User: What is the target?

Expert: It is XerD from Bacillota, a site-specific DNA recombinase; the sequence may cover just one domain.

User: Here is the target: MRKQKTPSIFMKYLEYYVNTYMPEARGLSKNTINSYKTTFTLLIKYMYSVKNTKADEITFDCLDVNTLSDFMSWLENERKCSVTTRNQRLAALYSFSEYAQNYDFDAASTFRSAVLRIPSKKAPKKRRVGFTTDEVKILLALPDQKSETGLRDMVLLSFMYATGTRAQEVCDLTVKSVNFRSTGTTIDIVGKGSKARRIRIPDPCASMLRKYIRHRRIETEPDRHIFSSQTHEHMTISCVEEIYKKYIKLAKEKTPNLFKEEHYSPHSMRHTTGQHMLEAGVPIMVIKAFLGHASVQTTQIYTESPQATVDKHIREWNEMNFPRSIYIDEEDLEERNVPDFLKSH

And the starting minibinder: DNEEAYEFYRSRMKEEAPYLYEELEEALSQVEDPEERELIKRQYFQKFAVYRMGEIDEYEDKGYELDEEQEEDFDDFPNEVQDRFENAS

Modelled complex:
């Protein structure tokens, strides 16, 4: 016969930690909170399956250094967690143990001490991957502009190259974020930690974006998201990641001597923007501010070199996809000199 | 002084961005001119600064927290690279 029991002191503190302390007192992101919840779910599963301890029987005292060390080993060996993930799980324990000790020193101080005795491991550093200029040209030329999805994908990829925006920032972009002015167009971007920045975009990028907003018939709806999926008014990060996977796969098939890295992602494009700005001579502190890593809000970021580089790629993209010339000119001759393996059509 | 700065950033790059470290050493192995070698070092330390911006993004996307020491280092590192490797006129 099983009796209903009240939650242990450990479980009461854990519940308050994830439901109230993390979101309200610390203001931590939803991603961080979910990551930490996963860590404690795994700890509870470990205690049940390996230590024969039910969730309501878990105490601060039973979580000693040996138990926690074995849990870390179990994450790597049985759950096949990477060293990086193992270290993040440990960081969740560090954060909770600090909170628990601050709220109840007598109950949690030994647990805090045990957690602090478990070191982080050195994780292998991964290679950061960017696109070359030629690879960017190929990616931006691949979407089929005649379809609704292809037009969206082309505008999305072009915008992300021009601005170096995070996938979440692009997903959150609304009509009112774009300030069309006769003196130039700026984009208001709100990044991680609610840090805002305003960047100026090149006229070809602004023209493309304006045409897309008109194509969507949302120009008078300031709160409407510029990018949407077929099933959602608001595009998701997963959808952006799938768009990159789609066109990288197509690009590898069409140009097998390019795109040689094992893994590309939306961060590959953002890294590309930073690298191309650096190669164009943009000072590091301007790149930092442009990409949204500044310590303070910035009202407007101007850069000649990255904008000129972006303008060139966008102009080439526009001419490839929306030819306007009735006359033969030097751009046509220049295109004929481009080696066949760089041509995307 | 520049030699000490070089070894400091070189050892950080080897530990934190081994791909860039290998590219730097390969590029230097093909160049003997001291002025050209200094330009190559400056380029790769600037590339390393941009690489580290991406490291912050990855941590934030995965919900990882940086400790106070890590946050200060990420904020100050680009300034240090710029200040130490400014153009000589």
């Amino acid at each position: 016969m099983r009796k209903q029991k009240t939650p242990s002191i450990f479980m009461k503190y854990l519940e308050y930690y994830v439901n109230t302390y993390m979101p309200e007192a610390r203001g931590l992101s939803k991603n961080t909170i979910n990551s930490y919840k996963t860590t404690f779910t795994l700890l509870i599963k470990y205690m049940y399956s390996v230590k024969n301890t039910k969730a309501d029987e878990i105490t601060f005292d039973c979580l000693d250094v040996n138990t926690l060390s074995d849990f870390m080993s179990w994450l790597e060996n049985e759950r096949k967690c990477s060293v990086t993930t193992r270290n993040q799980r440990l960081a969740a324990l560090y954060s909770f143990s600090e909170y628990a000790q601050n709220y109840d020193f007598d109950a949690a101080s030994t647990f805090r001490s045990a957690v602090l005795r478990i070191p982080s491991k050195k994780a292998p550093k991964k290679r950061r991957v960017g696109f070359t200029t030629d690879e960017v040209k190929i990616l931006l030329a691949l979407p089929d502009q005649k379809s609704e999805t292809g037009l969206r994908d082309m505008v999305l990829l072009s915008f992300m190259y021009a601005t170096g925006t995070r996938a979440q920032e692009v997903c959150d972009l609304t009509v009112k974020s774009v300030n069309f002015r006769s003196t130039g167009t700026t984009i208001d971007i709100v990044g991680k930690g609610s840090k805002a920045r305003r960047i100026r975009i090149p006229d070809p990028c602004a023209s493309m974006l304006r045409k897309y907003i008109r194509h969507r018939r949302i120009e008078t709806e300031p709160d409407r998201h510029i990018f949407s999926s077929q099933t959602h008014e608001h595009m998701t990060i997963s959808c952006v990641e799938e768009i990159y996977k789609k066109y990288i796969k197509l690009a590898k098939e069409k140009t097998p001597n390019l795109f040689k890295e094992e893994h590309y992602s939306p961060h590959s494009m953002r890294h590309t923007t930073g690298q191309h700005m650096l190669e164009a001579g943009v000072p590091i502190m301007v790149i930092k501010a442009f990409l949204g890593h500044a310590s303070v809000q910035t009202t407007q970021i101007y850069t000649e070199s990255p904008q000129a580089t972006v303008d060139k790629h966008i102009r080439e993209w526009n001419e490839m996809n929306f030819p306007r010339s009735i006359y033969i000119d030097e751009e046509d001759l220049e295109e004929r000199n481009v080696p066949d393996f760089l041509k995307s059509h | 002084d520049n030699e000490e700065a070089y070894e400091f950033y070189r050892s950080r790059m080897k530990e934190e961005a081994p791909y860039l470290y290998e590219e730097l050493e390969e590029a230097l192995s093909q160049v003997e001119d001291p002025e050209e070698r200094e330009l190559i070092k400056r380029q790769y330390f600037q590339k390393f600064a941009v690489y580290r911006m991406g490291e912050i993004d990855e941590y934030e996307d995965k919900g990882y927290e940086l400790d106070e020491e890590q946050e200060e280092d990420f904020d100050d590192f680009p300034n240090e690279v710029q200040d130490r490797f400014e153009n000589a006129s």

Where does it sit?

Expert: Mainly against a helical patch of the target that includes L278, I284 and M285, bordered by basic residues such as R128, R166, R270 and K288. Binder helices 3 and 4 make most of the contacts. Residues numbered above 100 are the target's, and all mutations are in the binder. The structures are models, so every effect on binding is computed rather than measured.

User: What happens to binding with Q46N and E60T?

Expert: It probably stays level. Both sit in helix 3. The shorter N46 keeps target L278 but loses I284. T60 gives up the salt bridge to R166, while still touching K192 and now hydrogen-bonding to it. That bridge therefore looks dispensable. The starting design remains the parent, the best so far, on which each mutant is built.

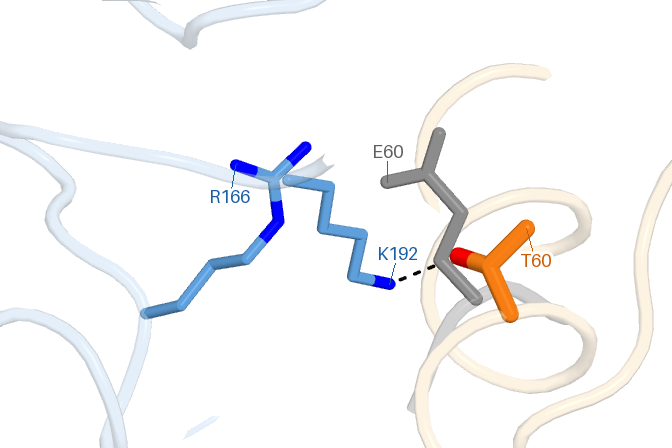
E60T near target R166 and K192, with the old side chain gray, the new one orange and target residues blue. These views use one predicted model apiece and draw its polar contacts as dashes; the discussion ignores those that don't recur across predictions.

User: Do E16Q, V50A and E55Q together hurt or help?

Expert: They are predicted to hurt. Q16 in helix 1 still only grazes K125, and Q55 in helix 3 leans more on R128. Also in helix 3, A50 touches Q275 instead of G274 and L278, while binder Q46 and A49 lose their hold on the hydrophobic patch. Thinner packing may be the cause, though no mutation is isolated. The parent stays.

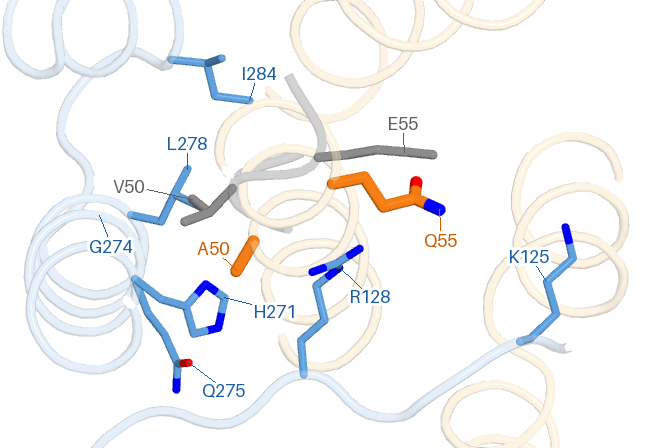
V50A and E55Q with target R128, G274, Q275, L278 and I284.

User: Does binding survive E71R intact?

Expert: Yes, and it is predicted to improve. Position 71, in helix 4, has no lasting target contact with either side chain. Elsewhere, binder K47 gains a backbone hydrogen bond to Q275, Y19 reaches R128, and E58 loses its bridge to R128. These exchanges do not clearly explain the gain. E71R is carried forward.

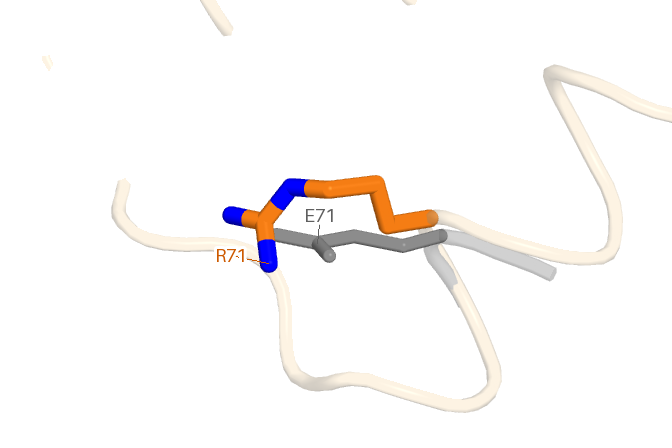
E71R, with no target residue near enough to draw.

User: If I40V, D73E and P78F were the only differences from the parent, would binding remain the same?

Expert: No, it is expected to increase. Positions 40 and 73 make no regular contact before or after. In helix 4, P78 touches only K288, whereas F78 covers I284, M285 and K288. A large nonpolar ring suits that surface, and removing proline may steady the helix. The binder also shifts, so F78 is a plausible but unproven cause. All three join the parent.

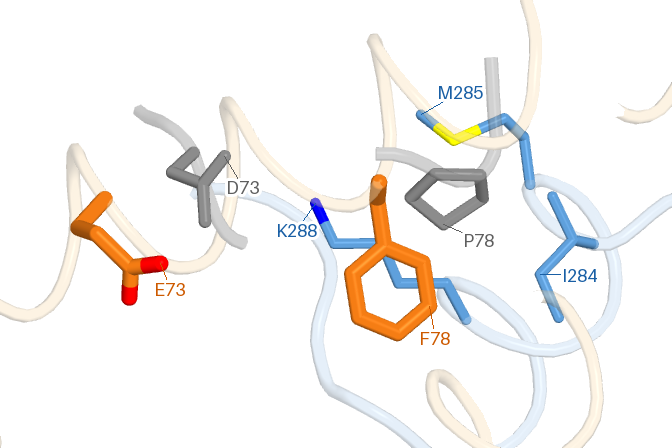
P78F and D73E with target I284, M285 and K288.

User: What does E60F do to binding?

Expert: Binding probably holds steady. The salt bridge to R166 and the packing on K192 give way to a backbone hydrogen bond with K192. As with threonine, this position seems to manage without a charge. The parent keeps E60.

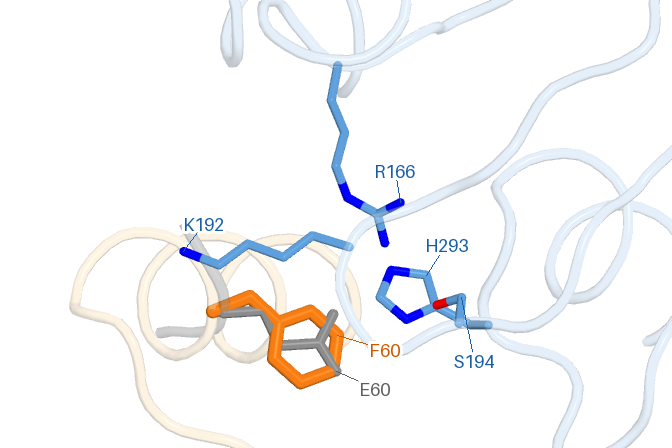
E60F, old binder overlaid, with target R166, K192, S194 and H293.

User: Does R12Q hurt or help?

Expert: It is predicted to hurt badly, leaving no reliable placement for the binder. R12, in helix 1, has no steady hold on the target, so contacts do not explain this. It might support the binder's own fold. R12 stays.

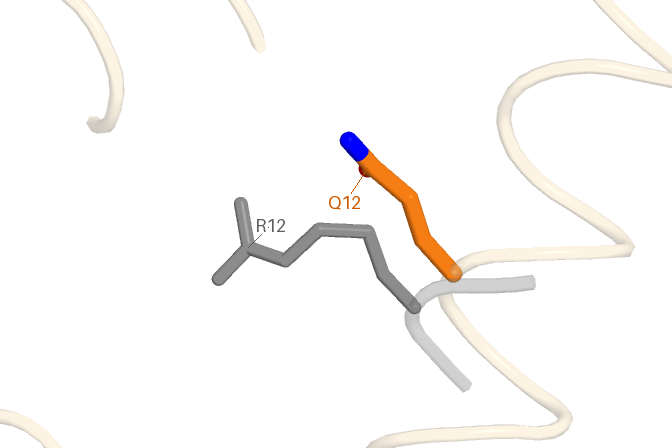
R12Q, with no target residue within drawing range.

User: Does binding come through E58L and K62N intact?

Expert: No, predicted binding weakens. In the parent, E58 of helix 3 forms salt bridges with K126 and R128. Leucine cannot, and rests on H267 instead. N62 loses a faint touch on target S82. The binder shifts, and its E55 also loses R128. Removing an acid beside this basic loop is the likelier cause. Neither mutation is kept.

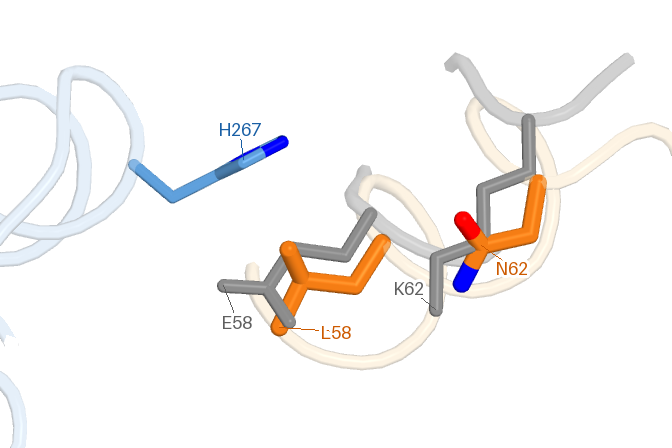
E58L and K62N, old binder overlaid, with target H267.

User: With only E15D and Y51F changed, would binding be the same?

Expert: No, it is predicted to increase. D15 in helix 1 loses a marginal contact with K125. In helix 3, Y51 lies against R128, and F51 reaches K126 as well. Binder E55 gains a salt bridge to K126, and Y19 hydrogen-bonds to the backbone of R128. Dropping the hydroxyl may let the ring settle along those long side chains, though D15 could contribute. This mutant becomes the parent.

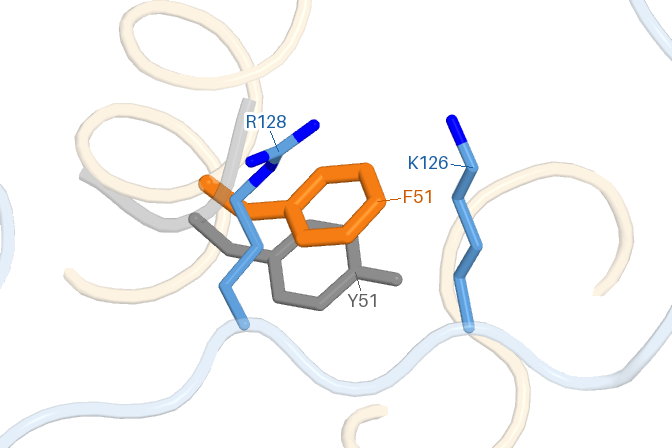
Y51F with target K126 and R128.

User: What happens with M53Y and E86M?

Expert: Binding probably deteriorates sharply, and the model finds no dependable pose. In the parent, M53 of helix 3 nestles among K288, L291 and H293, while E86 of helix 4 just brushes P283 and I284. A stiff, bulky tyrosine may not fit where flexible methionine does, but the effects cannot be separated. The parent stands.

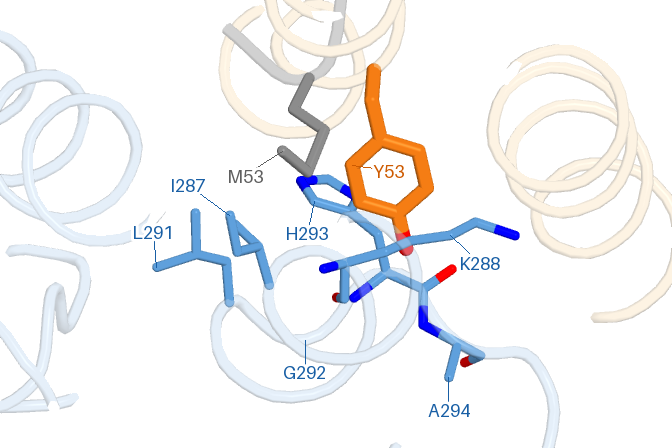
M53Y overlaid on the parent's pose, with target I287, K288, L291 and H293.

User: Do E55L and L66T hurt or help?

Expert: They hurt greatly in the prediction, and the binder docks differently. E55 packs and forms salt bridges with K126 and R128; L55 holds neither. Loop position 66 goes from no stable contact to grazing I237. Lost charge pairing could explain this, but so could a disturbed binder loop. Both are dropped.

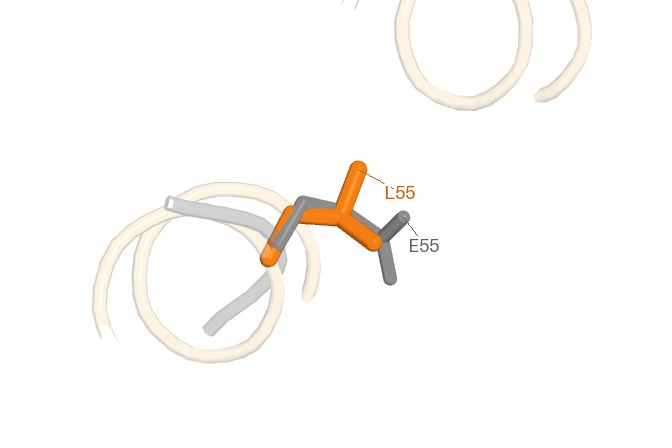
E55L, old binder overlaid, with no target residue close enough to draw.

User: Does binding survive V50I, E65K and F74L?

Expert: Yes, it is predicted to stay intact. I50 extends beyond G274 to H271, I284 and I287, while L74 in helix 4 loses the ring's contacts with K288 and H293. Loop position 65 stays clear of the target. Gains and losses may cancel, and the parent is unchanged.

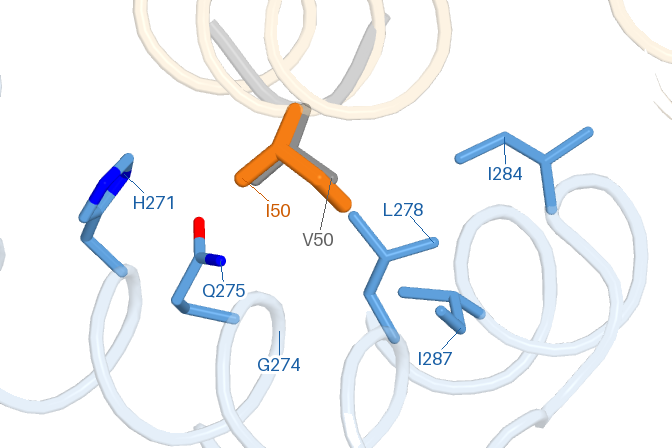
V50I, old binder overlaid, with target H271, G274, I284 and I287.

User: If V50A, E58S and D67S were the only differences, would binding remain the same?

Expert: No, it is expected to fall steeply, with no trustworthy pose. Alanine shrinks the side chain resting on G274, and serine removes the charge paired with K126 and R128. Loop residue D67 has no regular contact to lose. This echoes the earlier setbacks involving positions 50 and 58 without isolating either. None is kept.

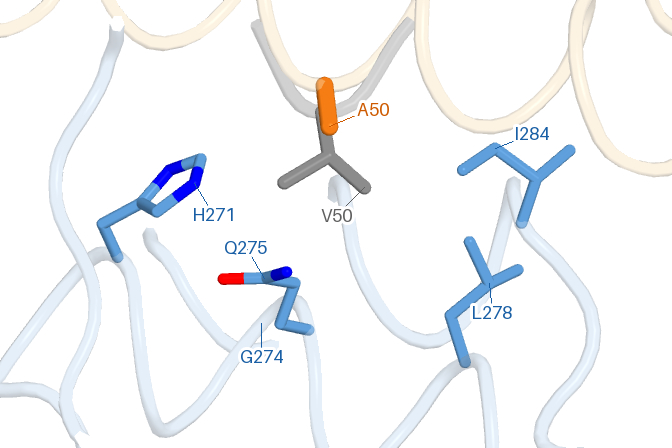
V50A overlaid on the parent's pose, with target G274, Q275, L278 and I284.

User: What happens with D61N, L66F and F78Q?

Expert: Binding probably deteriorates severely, and the binder's position becomes uncertain. In the parent, D61 of helix 3 hydrogen-bonds to H267, F78 lies on I284 and K288, and L66 makes no lasting contact. Polar glutamine seems a poor substitute for the ring, though the other changes may matter too. The parent stays.

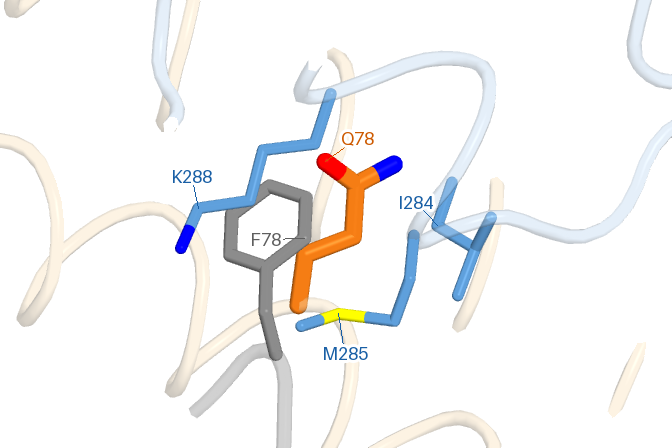
F78Q overlaid on the parent's pose, with target I284, M285 and K288.

User: Do E60D, L66A and F74V hurt or help?

Expert: They are predicted to hurt a great deal, and the binder shifts. D60 loses R166 and only skims K192, V74 loses K288 and H293, and A66 stays off the target. Earlier mutants tolerate similar losses at 60 and 74, so suspicion falls partly on L66, which may brace the binder internally. None is carried forward.

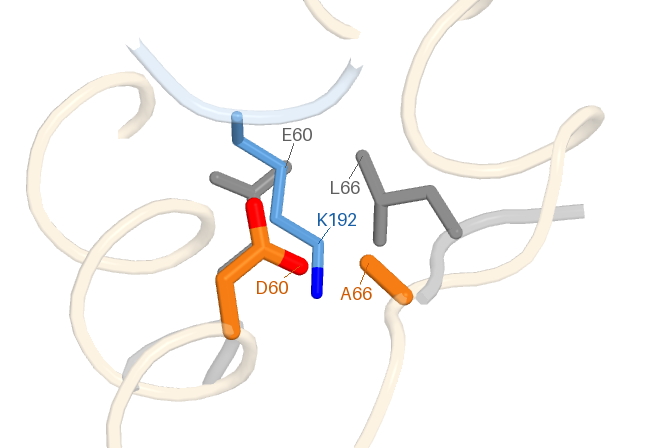
E60D and L66A, old binder overlaid, with target K192.

User: Does binding survive Y59P, G63A and E65K intact?

Expert: No, predicted binding weakens drastically, with no convincing pose. None of these positions steadily touches the target in the parent, and E65K is tolerated in an earlier mutant. Proline may break helix 3 at position 59, or alanine may strain the loop that follows. The parent is retained.

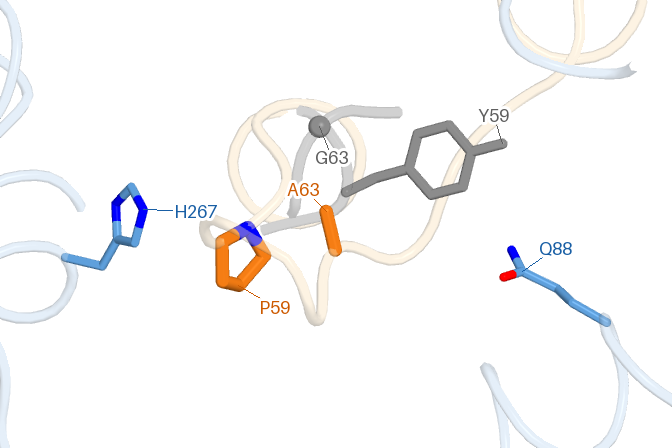
Y59P and G63A overlaid on the parent's pose, with target Q88 and H267.

User: Which design is best overall?

Expert: The one carrying E15D, I40V, Y51F, E71R, D73E and P78F. It is predicted to bind far better than the start, with a confidently modeled interface.

Its sequence: DNEEAYEFYRSRMKDEAPYLYEELEEALSQVEDPEERELVKRQYFQKFAVFRMGEIDEYEDKGYELDEEQREEFDDFFNEVQDRFENAS

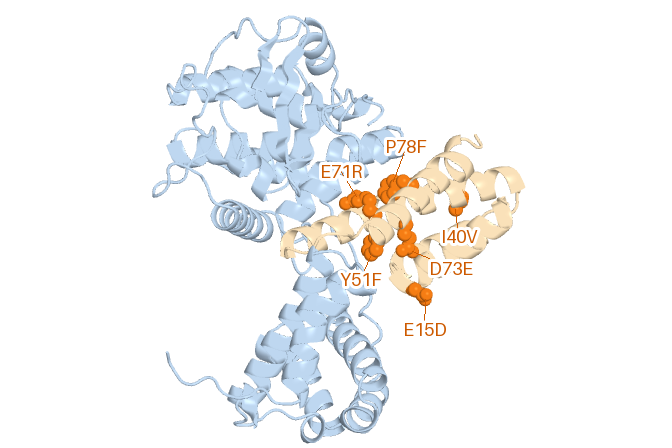
The final complex, target pale blue and binder pale orange, with side chains changed from the start as orange spheres.

User: What does this target want from a binder?

Expert: The predictions favor nonpolar packing bordered by acids, although most evidence comes from combined mutations. For packing, they favor valine or isoleucine at 50 over G274, flexible methionine at 53 beside L291 and H293, and phenylalanine at 78 on I284 and K288. The target's K126 and R128 suit a ring at 51 and glutamates at 55 and 58. Binder D57, never varied, pairs with R166 and R270, and D61 hydrogen-bonds to H267. Position 60 is more forgiving.

The models argue against shrinking 50, putting tyrosine at 53, making 78 polar, stripping the acids from the basic loop or placing proline in helix 3. Away from the main contacts, they favor arginine at 12 and 71 and probably leucine at 66, for reasons the interface does not reveal.